Designing a nanobody against YybR

A binder for this largely helical site on YybR, a putative helix-turn-helix transcriptional regulator from Pseudomonadota, faces a problem of mixed chemistry. Acidic and basic side chains lie close together, interspersed with hydrophobic ones, and burying a charge without a partner is costly. All structures and outcomes here come from computer prediction, with no assay behind them.

Target: MTKPTQKRGTGCPVTFALDSFGDRWSLIIIRDIMVHGKKTYTAFLESDESIATNILINRLKQLETDGIVKKTRDPENRRSYTYTLTSKGRDLAPVLMEMIRWSGKYDTRPEAMKDAANAITQDPEDFERRLRETAP

Starting nanobody: QVQLQESGGGLVQPGGSLRLSCAASGTGAILSSAGWYRQAPGKERELVASIYGKGNTKYAESVEGRFTISRDNVKNTLYLQMNSLKPEDTAMYYCRDAIHESWGQGTQVTVSS

The two are predicted to dock like this:
């Protein structure tokens, strides 16, 4: 399956979500926008997760086509673009938060970071507000 | 996006007190879910104290009753009041914004007999 926009047509809401961001990289791009405030192609390439250039280009195009991100010309550098979330994209904040909570419960490795999951557990409304403010 | 700057470390005698500060800048954001960590030479970084959006707090057993975490939402600053300091408290102290996953540079606390 090499075409990321292929829809299955079942009407299943899980399938709809997976067709939009069910690959290994789309939610990492969303995380980089919401958590780290990244906006540029170069910034996304510097991800701790080591995304390959061809994958990044493809995923950014698909997220734009699906209406999750908006690509605009950088007002300070006309040869460059910035990527921001749409309203549809910002509504992924709760999805990302539930992934963090699930991972916090089950990841037992010594390097597992627990503070985000703890913050979500203690005050989920504050956590979501802060994510949305990072990606306005 | 969020930049954190710790201060208030120094050299102190056992039983003494220090107050650490962590100023957040670059966002206008309040440190709503944040914590203090410490790392002694040759040891792993460990959680010392946390404060969350509703103001509730948690402490490591080794510091409970001696250390108090607090914040000033107007100054966007996180504090750690450290009382009854012991040589075992000697470490580099870091603040961390749990929501944006940011670390500060650290401030050294040395408790010398």
């Amino acid at each position: 399956m090499t075409k990321p926009t292929q829809k299955r047509g079942t009407g299943c809401p899980v399938t709809f979500a997976l067709d939009s961001f069910g690959d290994r990289w789309s939610l990492i791009i969303i995380r980089d926008i919401m958590v780290h405030g990244k906006k540029t192609y170069t910034a996304f390439l510097e991800s701790d997760e080591s995304i390959a250039t061809n994958i990044l280009i493809n995923r950014l195009k698909q997220l734009e086509t699906d209406g999750i991100v908006k690509k605009t010309r950088d007002p300070e550098n006309r040869r460059s673009y910035t990527y921001t979330l749409t309203s549809k994209g910002r509504d992924l904040a709760p999805v990302l938060m539930e992934m963090i909570r699930w991972s916090g419960k089950y990841d037992t490795r010594p390097e597992a970071m627990k503070d985000a999951a703890n913050a979500i557990t203690q005050d989920p409304e504050d956590f979501e507000r802060r994510l949305r403010e990072t990606a306005p | 996006q969020v930049q954190l700057q710790e201060s208030g470390g120094g050299l102190v005698q056992p039983g003494g007190s220090l107050r650490l500060s962590c100023a957040a800048s670059g966002t206008g954001a309040i440190l709503s879910s944040a914590g203090w960590y410490r790392q002694a030479p040759g040891k792993e970084r460990e959680l010392v104290a946390s404060i969350y959006g509703k103001g509730n707090t948690k402490y490591a057993e080794s510091v409970e009753g001696r250390f108090t975490i607090s914040r000033d939402n107007v100054k966007n600053t996180l504090y750690l009041q450290m009382n009854s300091l012991k040589p075992e408290d000697t470490a580099m102290y870091y603040c961390r914004d749990a929501i944006h996953e940011s670390w500060g540079q650290g401030t050294q606390v040395t408790v010398s007999s």

Numbering runs sequentially along each chain rather than by an antibody scheme. Every swap is in the binder, whose recognition loops are CDR1, CDR2 and CDR3. Each candidate is built from and compared with the parent sequence, the best design so far.

1. K54->Y replaces a CDR2 lysine that rests against target D123 and hydrogen-bonds to it through the backbone. The swap is predicted to impair binding severely. No reliable binding mode emerges; perhaps a rigid ring suits this acidic spot less than a flexible, positive chain.

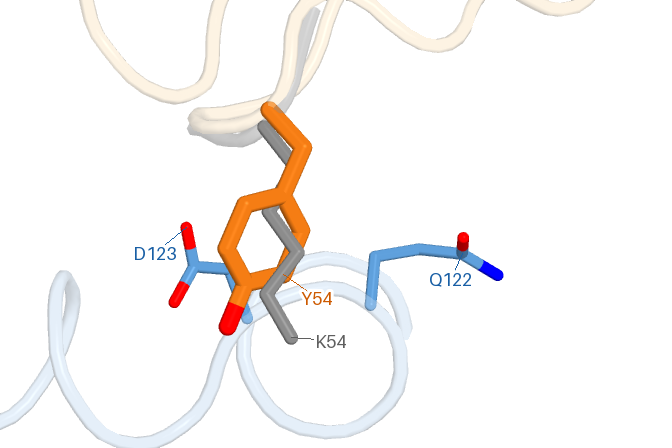
K54->Y overlaid on the parent pose near target Q122 and D123, with the old side chain gray, the new one orange and target residues blue. Each close-up shows one of several predicted models, with close polar atoms joined by dashes; some don't hold up in repeat predictions, and the text doesn't count them.

2. Y52->E + G53->K alters CDR2, where Y52 lies against target N118, A119 and Q122, and G53 grazes target D123 and D126. The pair is computed to be highly unfavorable. The complex becomes uncertain, possibly because a broad packing surface gives way to a charge, although either swap could be responsible.

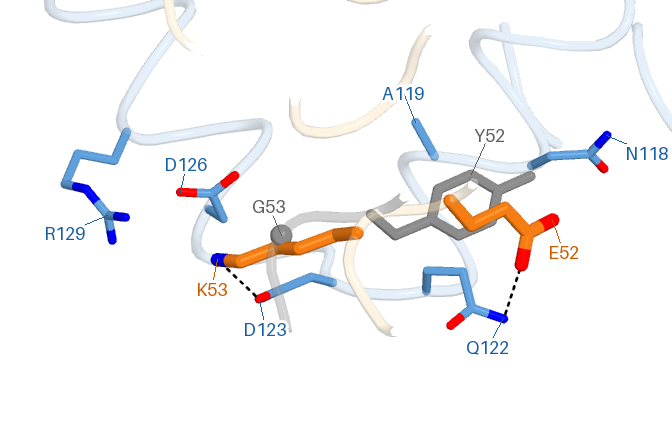
Y52->E + G53->K near target N118, A119, Q122, D123 and D126.

3. L31->K + S32->Y changes CDR1, where L31 brushes target R130 and S32 hydrogen-bonds to target D126 and R130. This candidate is predicted to be strongly deleterious. Its placement is unclear, and crowding at the serine or added positive charge near the arginine could explain the loss.

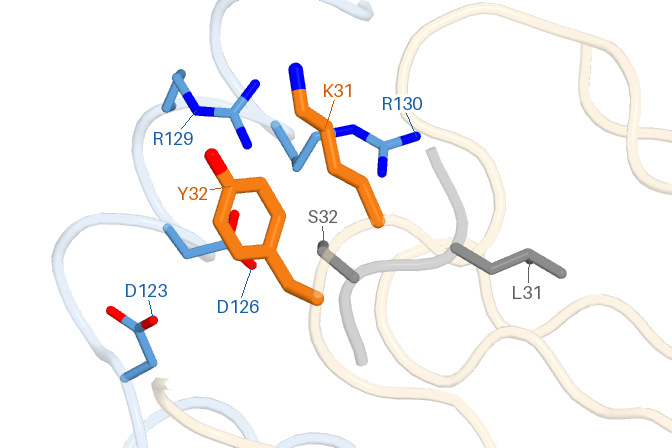
L31->K + S32->Y overlaid on the parent pose near target D126 and R130.

4. D97->Y replaces a CDR3 aspartate in marginal contact with target R130. Predicted binding falls sharply. Without a dependable model the cause is uncertain, but an acid may attract the arginine even without close contact.

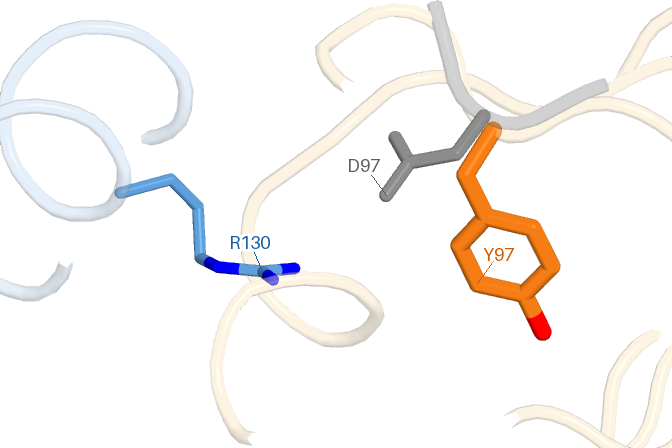
D97->Y overlaid on the parent pose beside target R130.

5. I99->Q + H100->P acts on CDR3, where I99 packs against target F127 and R130, and H100 hydrogen-bonds to target R130 and T134. Together they are computed to be very unfavorable. No convincing complex forms: glutamine may be too polar beside the phenylalanine, or proline may distort the loop.

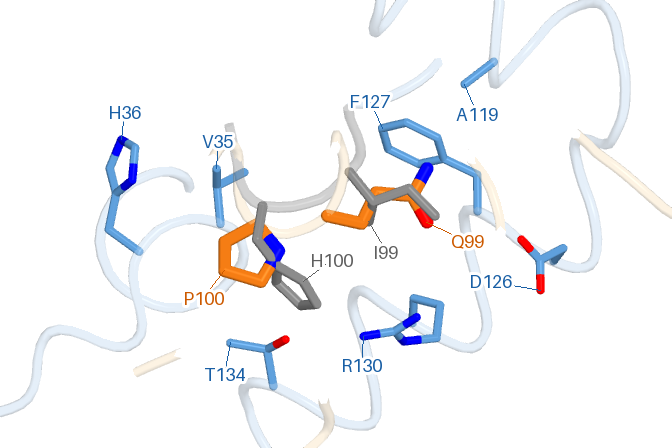
I99->Q + H100->P overlaid on the parent pose near target F127, R130 and T134.

6. Y52->N changes only the tyrosine covering target N118, A119 and Q122. It is predicted to be strongly deleterious. The nanobody finds no settled position, and since asparagine is uncharged, losing the ring seems damaging enough without glutamate's charge.

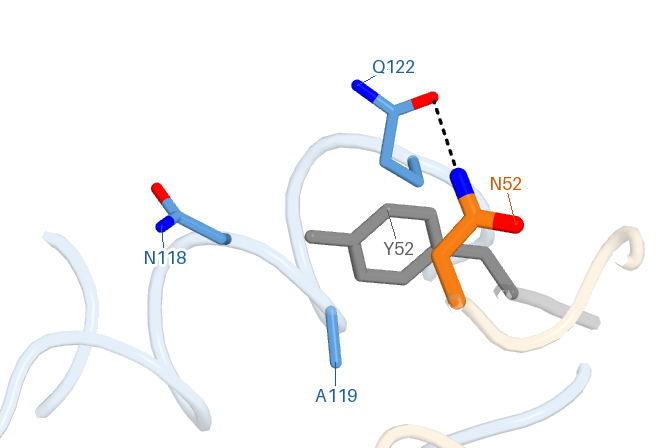
Y52->N beside target N118, A119 and Q122.

7. A29->L + L31->S + S32->G replaces two CDR1 residues that skim target R130, along with the serine bonded to target D126 and R130. The combination is predicted to impair binding greatly. The docking is unreliable; losing the serine hydroxyl is a plausible cause, but is not isolated.

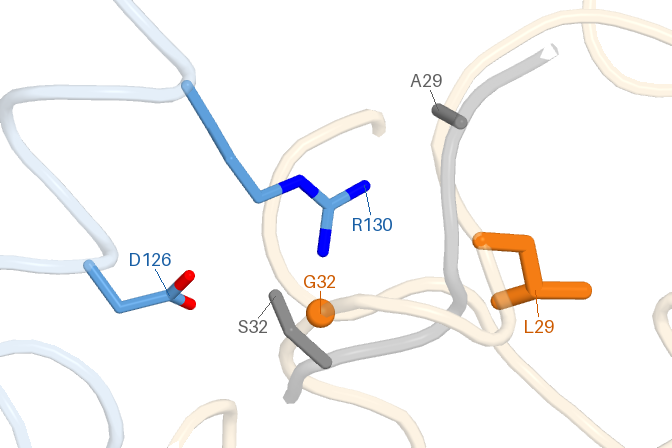
A29->L and S32->G near target D126 and R130.

8. S32->K changes only the serine that bridges target D126 and R130. The swap is computed to be highly unfavorable. No trustworthy arrangement results, perhaps because a compact hydroxyl can serve both opposite charges, whereas a long lysine crowds the site and repels the arginine.

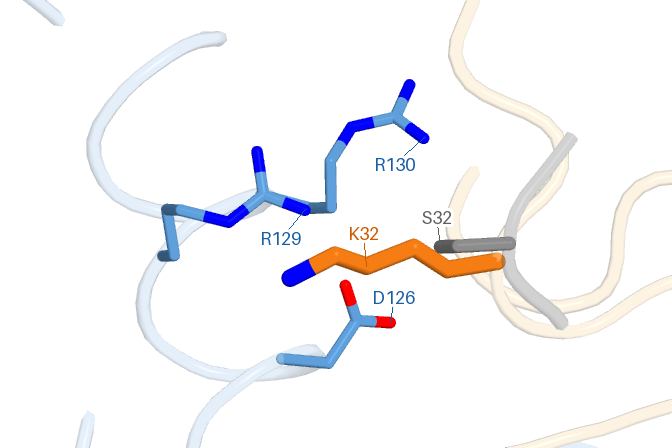
S32->K overlaid on the parent pose near target D126, R129 and R130.

9. A29->T + H100->L replaces the alanine at the edge of target R130 and the histidine bonded to target R130 and T134. The pair is predicted to be beneficial and becomes the parent sequence. T29 hydrogen-bonds to target R129 and, through the backbone, to R130, while L100 only grazes target V35, H36 and R130. Binder I30 loses its backbone bond to target R130, but binder D97 gains a salt bridge to it. These new polar contacts may outweigh those lost, though neither swap can be credited alone.

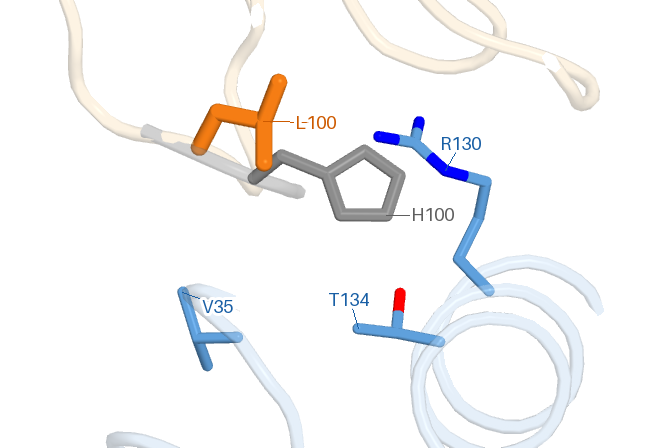
H100->L near target V35, R130 and T134.

10. I99->V shortens the side chain lying on target F127 and R130 by one carbon. This is predicted to improve binding greatly and is carried forward. V99 keeps that packing and adds target L131. Binder R96 and framework Y37 now meet target M113, and binder L100 meets target T134, suggesting that a smaller hydrophobic residue lets the whole surface seat more closely.

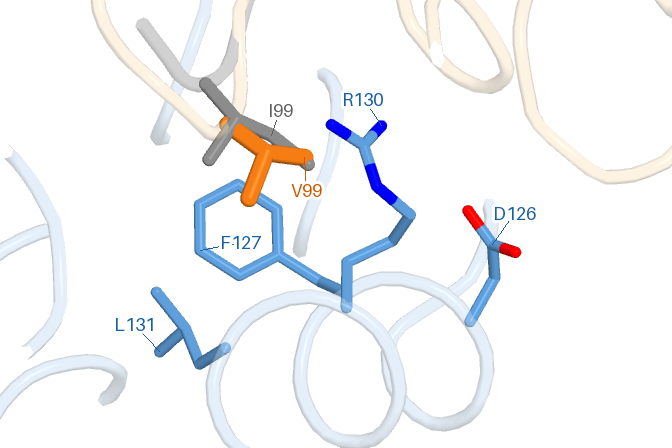
I99->V beside target F127, R130 and L131.

11. E101->Q neutralizes a CDR3 glutamate that, in the current parent, packs on target V35 and hydrogen-bonds to target H36. The change is computed to be favorable and is kept. Q101 retains only the valine contact; binder I30 regains its backbone bond to target R130, while binder T29 loses its hydrogen bonds. The contacts do not explain the gain, but a neutral amide may be cheaper to bury beside a valine.

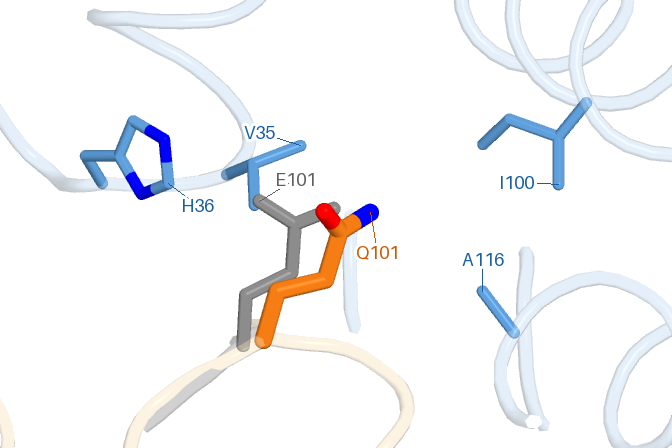
E101->Q near target V35, H36 and A116.

12. S32->A + G53->P replaces the serine, now bonded just to target D126, and the glycine beside target D123 and D126. The candidate is predicted to be deleterious. P53 packs on both aspartates, but A32 cannot replace the hydroxyl's bond. Binder K54 leaves target D123, and binder I30 loses its backbone bond to target R130. The added packing apparently does not repay these losses.

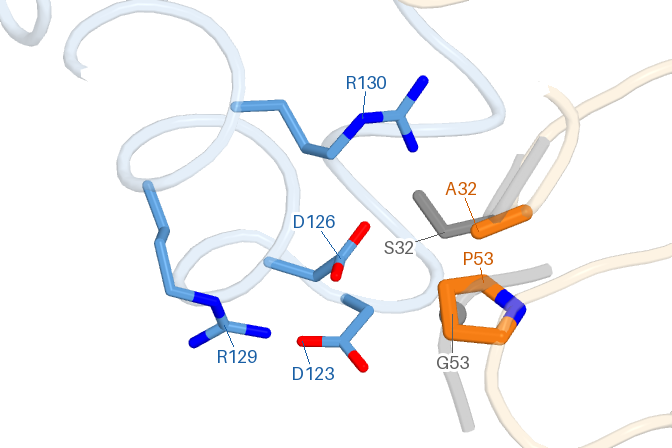
S32->A + G53->P near target D123, D126 and R130.

13. T29->S + I30->R + G53->S changes a threonine grazing target R130, an isoleucine whose backbone bonds to it, and the glycine near target D123 and D126. The set is predicted to improve binding and becomes the parent sequence. R30 keeps the backbone bond and forms salt bridges with target D126 and E133, despite lying near target R129 and R130. S53 hydrogen-bonds to target D123, while S29 remains peripheral. Binder G28 gains a backbone bond to target R130, and binder K54 loses its own to target D123. Better pairing with the acids probably helps, though the credit cannot be divided.

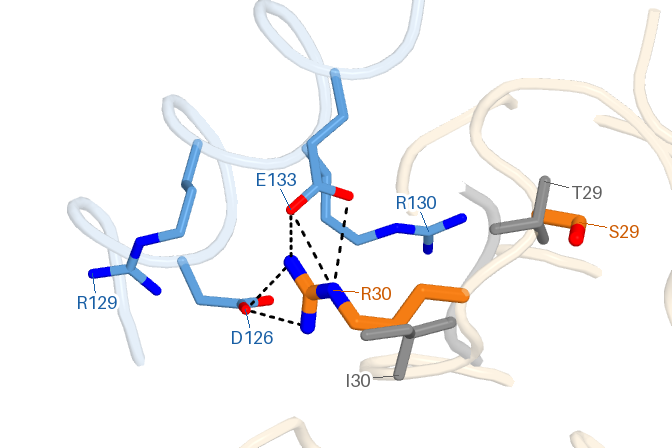
T29->S and I30->R near target D126, R129, R130 and E133.

14. Q101->R replaces the glutamine, which now rests on target V35 and A116. The swap is computed to be unfavorable. R101 loses that packing and approaches target R31, where repulsion is likely. Taken with the glutamate result, this suggests that neither charge suits the position.

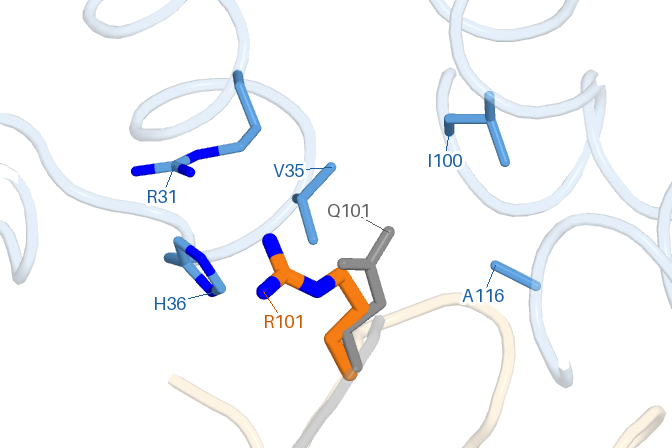
Q101->R near target R31, V35 and A116.

15. S29->Q + D97->Y + Q101->I alters the serine near target R130, the aspartate paired with it, and the glutamine on target V35 and A116. The result is predicted to be strongly deleterious. Q29 hydrogen-bonds to target T134 and I101 packs on target V35 and M113, but Y97 finds no steady partner, and binder R30 loses its bridge to target D126. D97->Y is the leading suspect, given its predicted cost alone in candidate 4.

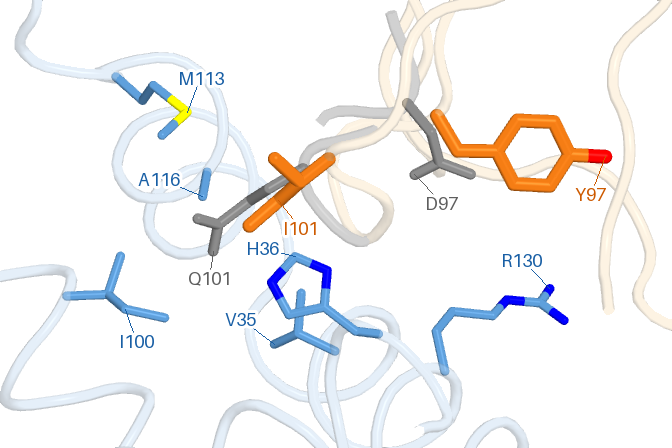
D97->Y and Q101->I near target V35, M113, A116 and R130.

16. R30->T + V99->F + L100->H replaces the arginine bridging target D126 and E133, the valine on target F127 and R130, and the leucine now on target V35. This is predicted to impair binding severely. T30 keeps only the backbone bond, and H100 makes glancing contacts. F99 spreads onto target V35 and L131, while binder Q101 leaves that valine. Lost salt bridges and excess bulk may both contribute.

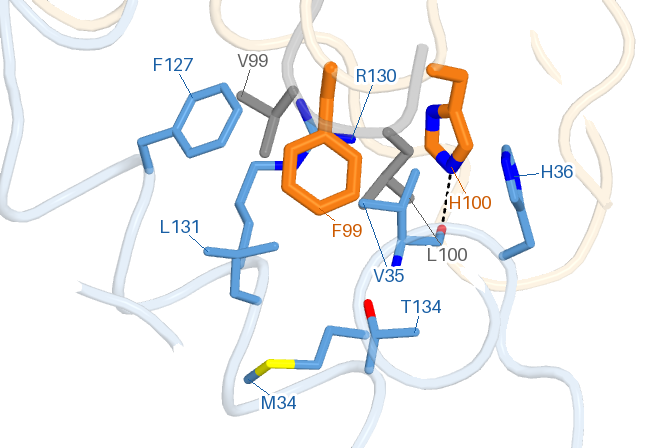
V99->F and L100->H near target V35, F127, R130 and L131.

17. T27->I changes a CDR1 threonine on the fringe of target E133 and T134. It is predicted to be neutral, so the parent sequence stays. I27 is equally peripheral, which probably explains why its chemistry matters little.

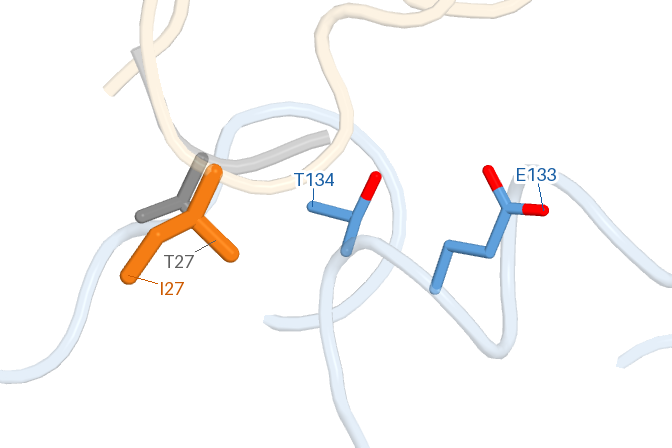
T27->I near target E133 and T134.

18. K54->V replaces the lysine, which now simply packs on target D123. The swap is computed to be unfavorable. V54 preserves the contact, so packing alone does not explain the loss. Like tyrosine earlier, valine lacks a positive charge that may complement the aspartate.

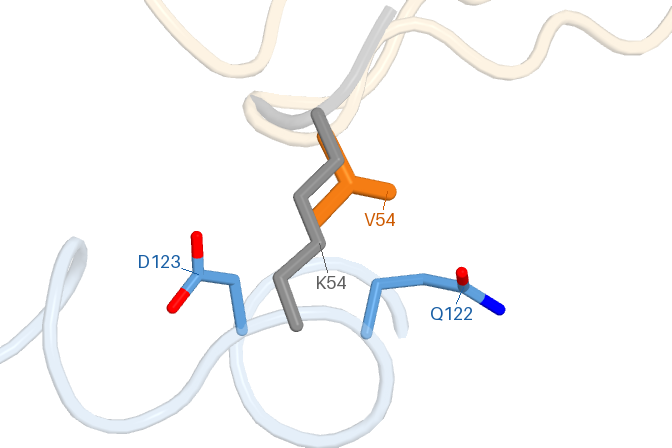
K54->V beside target Q122 and D123.

The best design is candidate 13, which is predicted to bind far better than the start. Its net changes are A29->S + I30->R + G53->S + I99->V + H100->L + E101->Q.

Final nanobody: QVQLQESGGGLVQPGGSLRLSCAASGTGSRLSSAGWYRQAPGKERELVASIYSKGNTKYAESVEGRFTISRDNVKNTLYLQMNSLKPEDTAMYYCRDAVLQSWGQGTQVTVSS

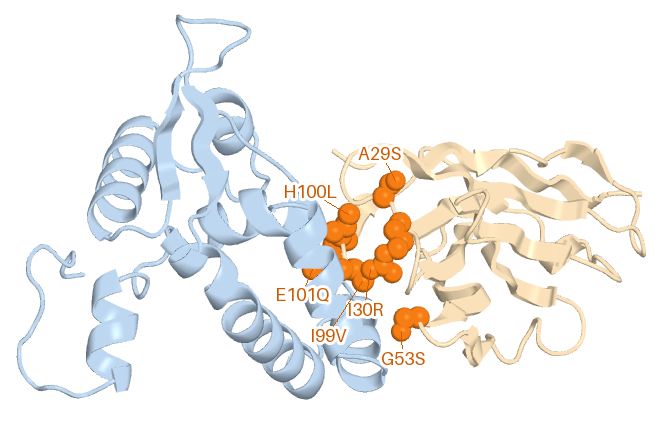
The final complex, with the target pale blue, the binder pale orange and side chains that differ from the start as orange spheres.

The predictions favor a binder that answers this target's charges individually. Around target D126, R130 and E133, that means a small hydroxyl at binder position 32, an acid at 97 and, on evidence from combined swaps, an arginine at 30. Target D123 appears to suit lysine at binder position 54 and serine at 53. Binder R96 pairs with target D115, and binder N56 bonds to target Q122, though neither was varied.

For packing, the predictions favor tyrosine at binder position 52 against target N118, A119 and Q122, a compact valine at 99 against target F127, and a neutral glutamine at 101 against target V35, with leucine at 100 less firmly established. They argue against losing the ring at binder position 52, the acid at 97 or the lysine at 54, and against a long cation at 32 or either charge at 101.